Mutating an antibody against a glyoxalase-like protein

The surface this antibody covers on its target, a glyoxalase-like domain-containing protein, is formed by two helices and their neighboring loops. It mixes leucines, glycines and a phenylalanine with acidic and basic side chains.

Target: MASKFTELAIDCADPVGLARFWCAVLGYEVQDEEHGLVTIGSPEVPEGRNRPGPVPPTLTFARVPEGKTVKNRLHIDVNPTDRDRDEEVRRLLDLGARHADVGQTGEESWVTLADPEGNEFCVLGTRCP

Starting antibody Fv: VH: QVQLQESGPGLVKPSETLSLTCTVSGFSVTSYQLHWVRQAPGKGLEWLGVILEFGFTNYNTPFTSRLTISVDTSKNQFSLKLSSVTAADTAVYYCARLSDESYDHWGQGTLVTVSS VL: EIVLTQSPDFQSVTPKEKVTITCRASQSVLDSLHWYQQKPDQSPKLLIKHAKTLESGIPSRFSGSGSGTDFTLTINSLEAEDAATYYCQQTFNSQFTFGQGTKLEIK

Folding the sequences together gives this model.
Amino acid sequence: MASKFTELAIDCADPVGLARFWCAVLGYEVQDEEHGLVTIGSPEVPEGRNRPGPVPPTLTFARVPEGKTVKNRLHIDVNPTDRDRDEEVRRLLDLGARHADVGQTGEESWVTLADPEGNEFCVLGTRCP
Amino acid sequence: QVQLQESGPGLVKPSETLSLTCTVSGFSVTSYQLHWVRQAPGKGLEWLGVILEFGFTNYNTPFTSRLTISVDTSKNQFSLKLSSVTAADTAVYYCARLSDESYDHWGQGTLVTVSS
Amino acid sequence: EIVLTQSPDFQSVTPKEKVTITCRASQSVLDSLHWYQQKPDQSPKLLIKHAKTLESGIPSRFSGSGSGTDFTLTINSLEAEDAATYYCQQTFNSQFTFGQGTKLEIK
């Protein structure tokens, strides 16, 4: 038996603002706000993590005093669901993402962005409905 | 129809704070990135900063110590404050809405003169 | 910091001529480059977005080309109403930058 991947924790300066950004990216909704934490999850899994089998993981945003000074060593990868990669990148830029240069050449099939707090993430080339 | 309109004092004294409001209609201030751009007389366009849909702000680097952009959702407005102004801050100030990475709508602009 | 350099700064032009304005970025901006027209005493108006895409309502005599660092705005068969200042803008990074402008005047 293996562990179940149910949640990713994200340290940040503004949990409410960053949670709202990631809700717009993922189509997630706020599920809990308590003690300076904001948790977002898929509206399609109302049972939450308690149902048998794999679930879409939640994201939990936690306020921390320190800022980001170097690139993250872990990052979220997303795929478009309803449009091609470049159209999805444009949507995310309009939401407040920005291009990030982490040493990529530009020949890759993915695009590297940063969220409003500078956390790097990638938009992959394959559409996954 | 989408509209943006700048308002505020046309004359500000040196060392005081320049304060402008952009009133928008046809969309919510929480649904788009909202930017301030200025243009000194006879000069080019200069980006000042942005407030994002989710409240994050980003300012042009030379202005980070003097510039504040904020939103008032109840009035469907966003605002610019630029502290410690000098004659170099005399310009036409525009508000603009970002859509699809570009400014699809602009206000008409308002001239602010910094003079004794 | 991404610097956009336009060429020329100024051009005196004759109606019906083809006019070319260039914009060079100090580093790649992919296709996150846009063109605006500003007539005297007016707000800027979006002409071209993403280097090549003509904005709705803009005459087809305007076109854009390029990607990465080198971009061109072309006006085929210039009209008198095209006398204006033209700006490129990049939106690639978090510091939105304008070129210094290119002023076109009719001879």
């Amino acid at each position: 038996m293996a562990s179940k991947f149910t949640e990713l924790a994200i340290d940040c300066a503004d949990p409410v603002g960053l949670a709202r950004f990631w809700c717009a990216v993922l189509g997630y909704e706020v599920q809990d706000e308590e003690h300076g934490l904001v948790t977002i999850g898929s509206p399609e899994v109302p049972e939450g993590r308690n149902r048998p089998g794999p679930v879409p993981p939640t994201l939990t945003f936690a306020r921390v005093p320190e800022g980001k000074t170097v690139k993250n060593r872990l990052h979220i990868d997303v795929n478009p669901t309803d449009r091609d990669r470049d159209e999805e990148v444009r949507r995310l830029l309009d939401l407040g993402a920005r291009h990030a240069d982490v040493g990529q050449t530009g020949e890759e099939s993915w695009v590297t962005l940063a969220d409003p707090e500078g956390n790097e993430f990638c938009v992959l080339g394959t559409r996954c409905p | 129809q989408v509209q943006l309109q700048e308002s505020g004092p046309g004359l500000v004294k040196p060392s005081e704070t320049l304060s402008l409001t952009c009133t928008v209609s046809g969309f919510s201030v929480t649904s788009y990135q909202l930017h301030w751009v200025r243009q000194a007389p006879g000069k080019g366009l200069e980006w000042l900063g942005v407030i994002l849909e989710f409240g994050f702000t980003n300012y042009n680097t030379p202005f980070t110590s003097r510039l504040t952009i904020s939103v008032d959702t109840s009035k469907n407005q966003f605002s610019l404050k630029l502290s410690s102004v000098t004659a170099a801050d005399t310009a036409v100030y525009y508000c603009a809405r970002l859509s699809d990475e570009s400014y699809d709508h602009w206000g008409q602009g308002t001239l602010v003169t910094v003079s004794s | 910091e991404i610097v956009l350099t336009q060429s020329p700064d100024f051009q005196s032009v004759t109606p019906k001529e083809k006019v070319t304005i260039t914009c060079r970025a100090s580093q790649s901006v992919l296709d996150s480059l846009h063109w605006y027209q500003q007539k005297p005493d007016q707000s800027p108006k979006l002409l071209i977005k993403h280097a090549k895409t003509l904005e709705s309502g803009i005459p087809s005599r305007f076109s854009g080309s390029g990607s990465g660092t080198d971009f061109t705005l072309t006006i085929n068969s210039l009209e008198a109403e095209d006398a204006a200042t033209y700006y490129c803008q990049q939106t690639f990074n978090s510091q939105f930058t304008f070129g210094q402008g290119t002023k076109l005047e009719i001879k």

Every structure and binding effect here is computed, not measured. Antibody residues are marked HC (heavy chain) or LC (light chain) and numbered sequentially along each chain; unmarked residues belong to the target.

1. What happens when LC Asn93 and LC Ser94 both change to Glu? The mutant is predicted to bind more weakly than the starting design. LC Glu94 rests against Arg98 as the serine does, while LC Glu93 loses the asparagine's faint contact with it. Acids near an arginine look complementary, but no salt bridge appears. The starting design remains the current lead.

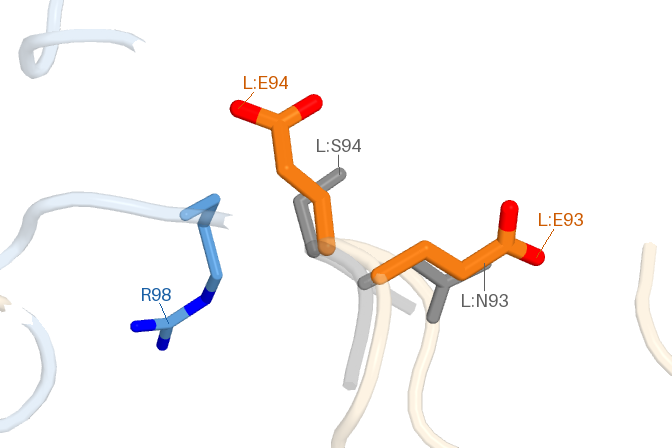
LC Asn93 to Glu and LC Ser94 to Glu beside Arg98, with old side chains gray, new ones orange and target residues blue. Here and below, any dashes link polar atoms that lie close in one sampled model; the description keeps to bonds found in a majority of the models.

2. How does HC Phe54 to His, one ring for another, fare? The calculation strongly disfavors it. The phenylalanine lies against Arg20, Phe21, Ala24 and Leu95, spanning both helices, whereas the mutant cannot be placed reliably on the target. This largely nonpolar patch probably suits a smaller, polar ring poorly.

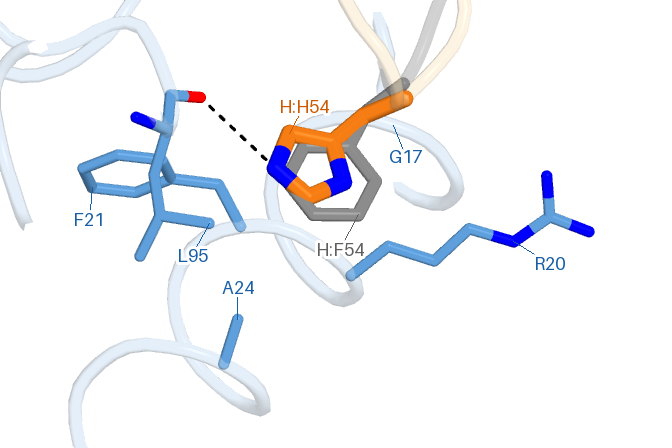
HC Phe54 to His with Gly17, Arg20, Phe21, Ala24 and Leu95.

3. Does HC Asn58 to Asp make a difference? It is predicted to be beneficial, and the mutant becomes the current lead. Neither side chain touches the target consistently, so the contacts leave this gain unexplained.

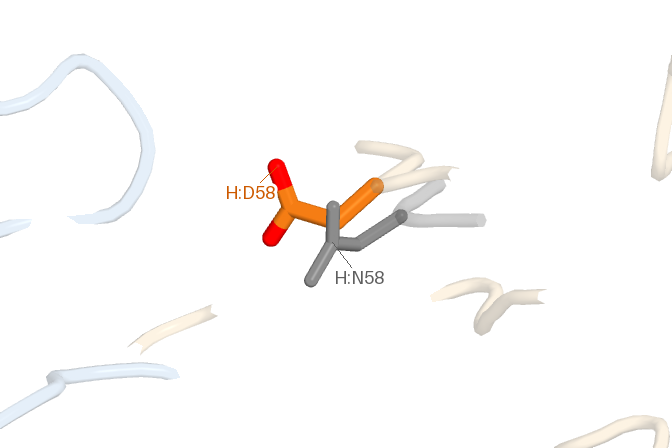
HC Asn58 to Asp, with no target residue close enough to draw.

4. What about HC Glu101 to Asn together with LC Ser32 to Tyr? This mutant is predicted to bind more tightly, and both mutations are kept. HC Asn101 preserves the contact with Leu93 and the backbone hydrogen bond to Asp94. Where the serine only grazes His99, LC Tyr32 lies against both Leu93 and His99. Meanwhile Arg98 gains a salt bridge to HC Asp58, losing a hydrogen bond from HC Gln33 and contact with LC Phe96. The tyrosine's broader surface may help, though the pair shares the credit.

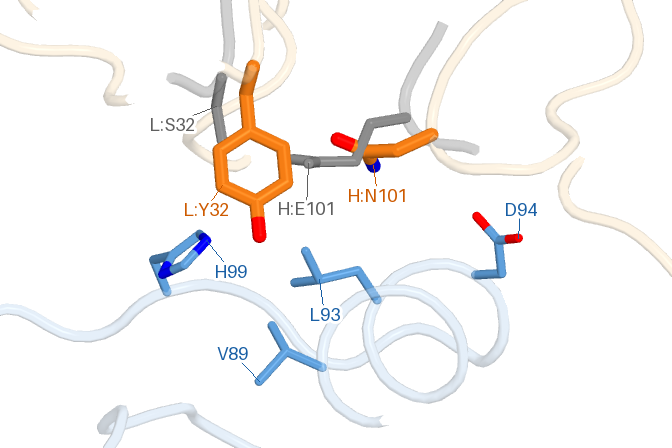
HC Glu101 to Asn and LC Ser32 to Tyr with Val89, Leu93, Asp94 and His99.

5. What would you expect of HC Phe56 to His? It is predicted to be neutral, and the current lead stands. Histidine keeps the contacts with Gly17, Leu18, Pro116 and Glu117 and adds a hydrogen bond to Glu117. However, it loses Asp14, and HC Phe54 loses Leu95. Gains and losses may cancel at this partly polar site.

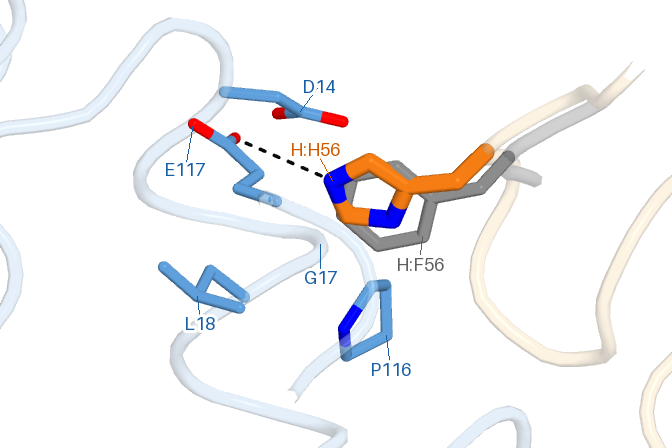
HC Phe56 to His with Asp14, Gly17, Leu18, Pro116 and Glu117.

6. And LC Tyr32 to Ile? The result is a much poorer predicted binder. Isoleucine gives up Leu93 and scarcely reaches His99, while HC Phe54 loses Gly17 and Ala24. A short, branched side chain seems unable to stand in for the flat ring.

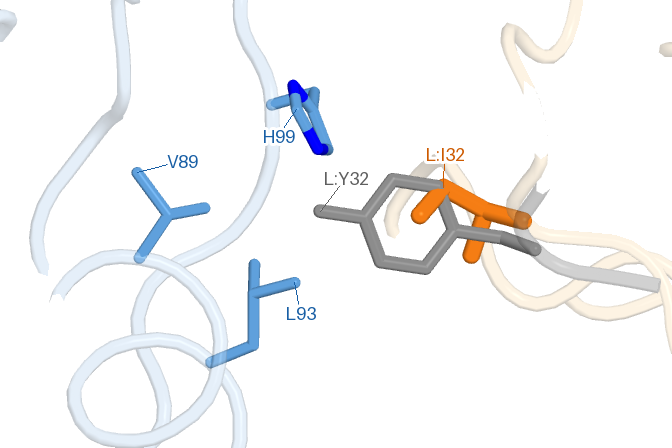
LC Tyr32 to Ile with Val89, Leu93 and His99.

7. What follows from HC Phe54 to Val plus LC His50 to Tyr? The mutant is predicted to bind far worse. Valine retains Gly17 and Arg20 but no longer reaches Phe21, Ala24 or Leu95, while LC Tyr50 meets Arg90 as the histidine does. Lost hydrophobic packing is the likelier cause, although neither mutation is tested alone.

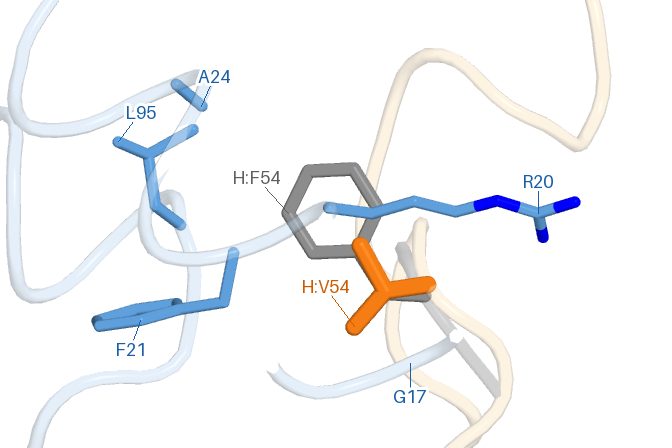
HC Phe54 to Val with Gly17, Arg20, Phe21, Ala24 and Leu95.

8. How do HC Phe56 to Leu and LC Phe92 to Met fare together? They are predicted to be strongly deleterious. Leucine holds Asp14 and Pro116 but loses Gly17, Leu18 and Glu117; methionine keeps the contact with His99. Both replacements are hydrophobic, suggesting that shape matters at one or both sites.

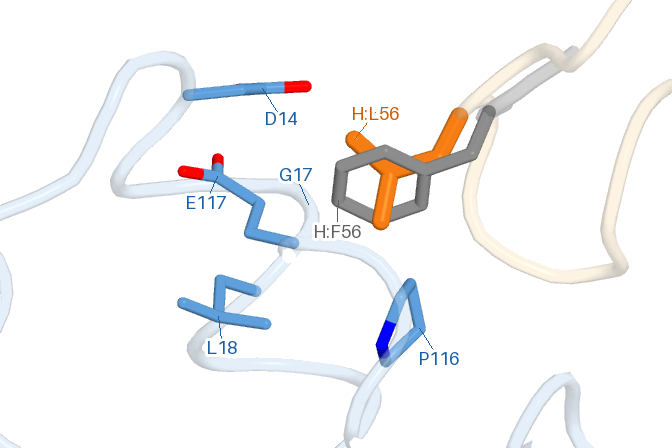
HC Phe56 to Leu with Asp14, Gly17, Leu18, Pro116 and Glu117.

9. What if HC Asp100 to Lys accompanies HC Asn101 to His? Binding is predicted to be much weaker. Lysine removes a close approach between the negative charges of HC Asp100 and the target's Asp94, which sounds helpful. Both positions also keep their backbone hydrogen bonds to Asp94, and HC His101 still touches Leu93. These contacts do not account for the loss.

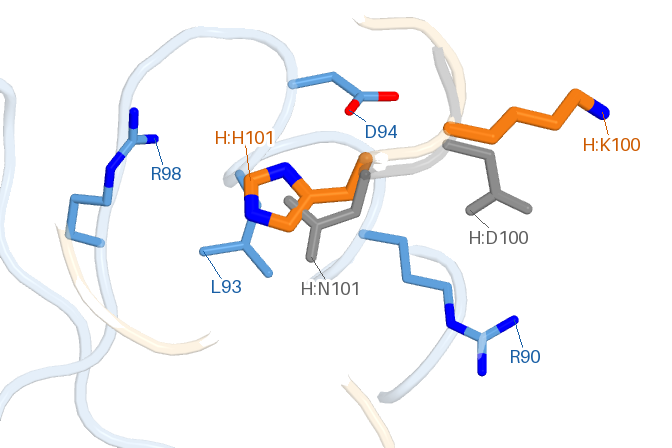
HC Asp100 to Lys and HC Asn101 to His with Arg90, Leu93, Asp94 and Arg98.

10. Where does LC Tyr32 to Leu land? It is disfavored by the calculation. Leucine keeps Leu93 but lets go of His99, and HC Phe54 loses Ala24. Tyrosine's advantage may lie in covering Leu93 and His99 at once.

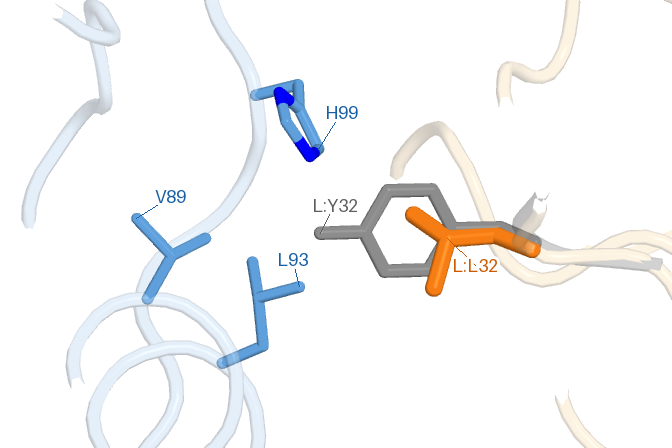
LC Tyr32 to Leu with Val89, Leu93 and His99.

11. What comes of HC Phe56 to Asn with HC Asp100 to Leu? This is a far poorer predicted binder. In the current lead, the ring covers the patch around Leu18 and Pro116, and HC Asp100 makes a backbone hydrogen bond to Asp94. The mutant yields no trustworthy bound structure, so we cannot say which change does the damage.

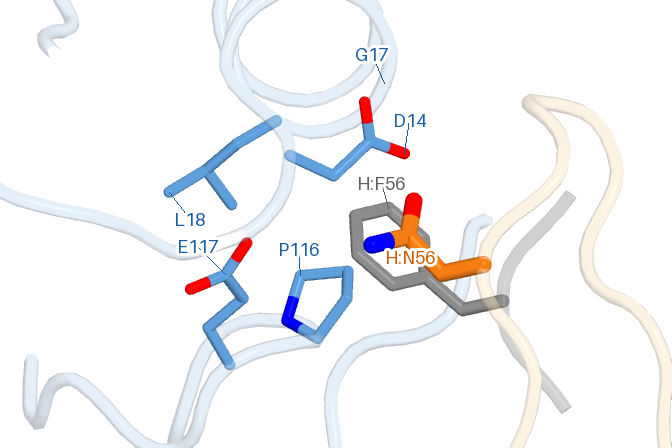
HC Phe56 to Asn with Asp14, Gly17, Leu18, Pro116 and Glu117.

12. How about LC Tyr32 to Ala and LC Ser94 to Asn? The mutant is predicted to bind worse. Alanine loses Leu93 and only brushes His99, asparagine loosens the contact with Arg98, HC Asp58 loses its salt bridge, and HC Phe54 leaves Gly17. Arg98 regains HC Gln33 and LC Phe96, and LC Phe92 adds a backbone hydrogen bond with His99, but apparently these do not compensate.

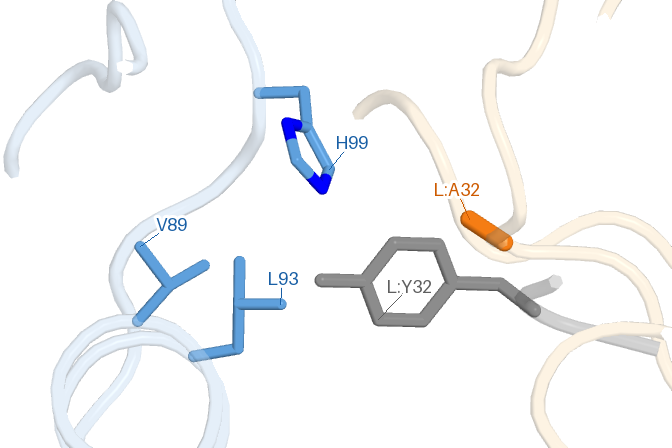
LC Tyr32 to Ala with Val89, Leu93 and His99.

13. What do HC Leu52 to Met and HC Glu53 to Arg do? Predicted binding is essentially unchanged, and neither is kept. Methionine retains Gly96 but loses Pro116, while arginine rests on Leu95 as glutamate does. Tolerance of this reversal suggests that charge matters little at HC position 53.

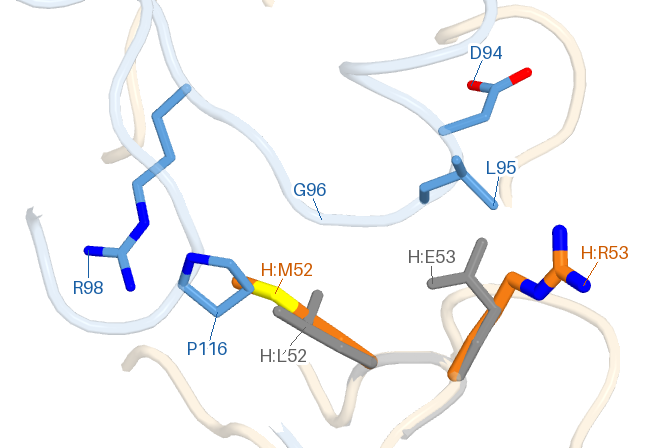
HC Leu52 to Met and HC Glu53 to Arg with Leu95, Gly96 and Pro116.

14. What is your guess for HC Leu52 to Ile with HC Phe54 to Glu? The pair is heavily disfavored by the calculation. The original leucine touches Gly96 and Pro116 and the phenylalanine spans the helices, but the mutant's placement is too uncertain to assign contacts. Putting a charge against Phe21, Ala24 and Leu95 is plausibly costly, though isoleucine may contribute.

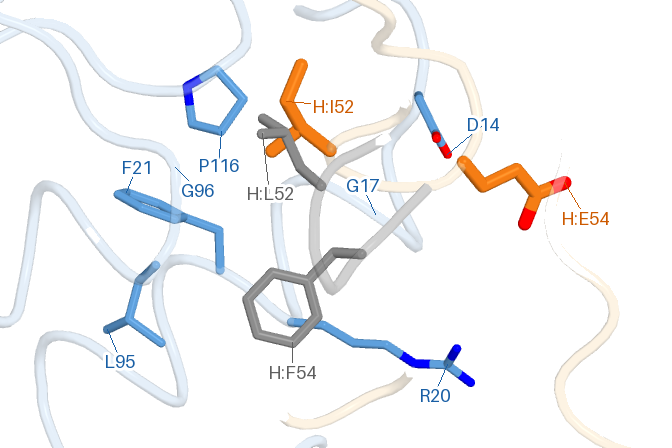
HC Leu52 to Ile and HC Phe54 to Glu, laid onto the current lead's pose, with Arg20, Phe21, Leu95, Gly96 and Pro116.

15. What about HC Glu53 to Pro and LC Leu30 to Glu? The mutant is predicted to bind better and becomes the current lead. Proline keeps the contact with Leu95, and LC Glu30, like the leucine, hardly reaches His99. HC Leu52 loses Pro116, and the charge of HC Asp100 no longer sits close to Asp94. Reduced repulsion or a loop stiffened by proline could help, but neither mutation can be credited alone.

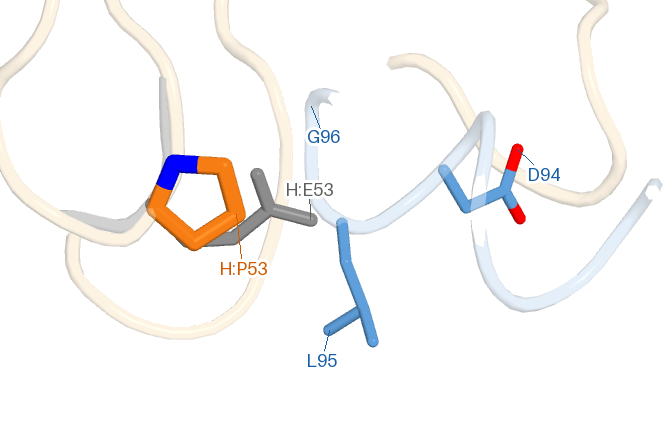
HC Glu53 to Pro with Asp94, Leu95 and Gly96.

16. What happens with HC Phe56 to Trp and LC Phe92 to Ser? The combination is predicted to be deleterious and is dropped. Tryptophan keeps Gly17, Leu18, Pro116 and Glu117 but loses Asp14. Serine only skims His99, giving up the phenylalanine's packing and backbone hydrogen bond. Either change could be responsible.

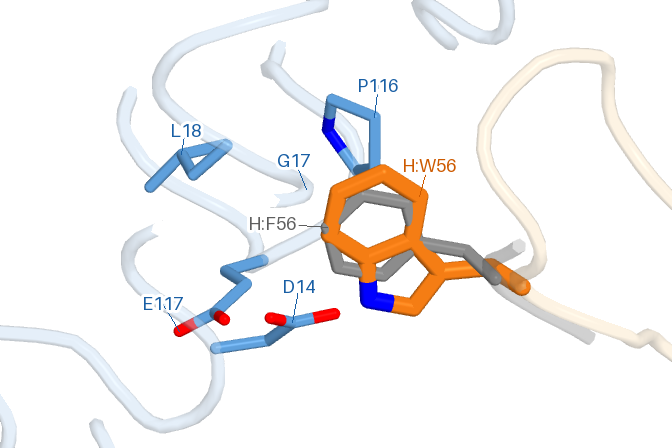
HC Phe56 to Trp with Asp14, Gly17, Leu18, Pro116 and Glu117.

The best design overall is mutant 15, which is predicted to bind far better than the start. It carries HC Glu53 to Pro, HC Asn58 to Asp, HC Glu101 to Asn, LC Leu30 to Glu and LC Ser32 to Tyr.

Final design: VH: QVQLQESGPGLVKPSETLSLTCTVSGFSVTSYQLHWVRQAPGKGLEWLGVILPFGFTDYNTPFTSRLTISVDTSKNQFSLKLSSVTAADTAVYYCARLSDNSYDHWGQGTLVTVSS VL: EIVLTQSPDFQSVTPKEKVTITCRASQSVEDYLHWYQQKPDQSPKLLIKHAKTLESGIPSRFSGSGSGTDFTLTINSLEAEDAATYYCQQTFNSQFTFGQGTKLEIK

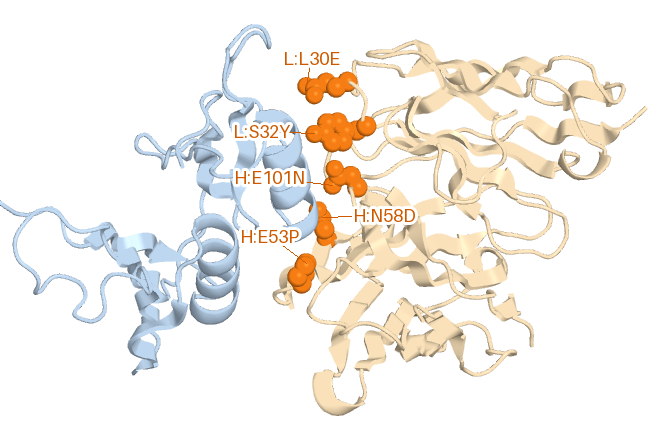
The final complex, with the target pale blue, the antibody pale orange and side chains that differ from the start as orange spheres.

So what does this target want? The predictions favor rings on three patches: phenylalanine at HC position 54 across Phe21, Ala24 and Leu95; phenylalanine or histidine at HC position 56 beside Leu18, Pro116 and Glu117; and tyrosine at LC position 32 over Leu93 and His99, with LC Phe92 also meeting His99. Polar contacts complete the modelled interface: HC Gln33, HC Asp100 and HC Asn101 hydrogen-bond to Asp94, largely through backbone atoms, while LC Asp31 and LC His50 engage Arg90. HC Asp58 is also favored, as is HC Pro53 paired with LC Glu30, for less evident reasons.

The predictions argue against small or polar residues at HC position 54, against aliphatic substitutes for the rings, and against assuming that an opposite charge will help simply because it is nearby.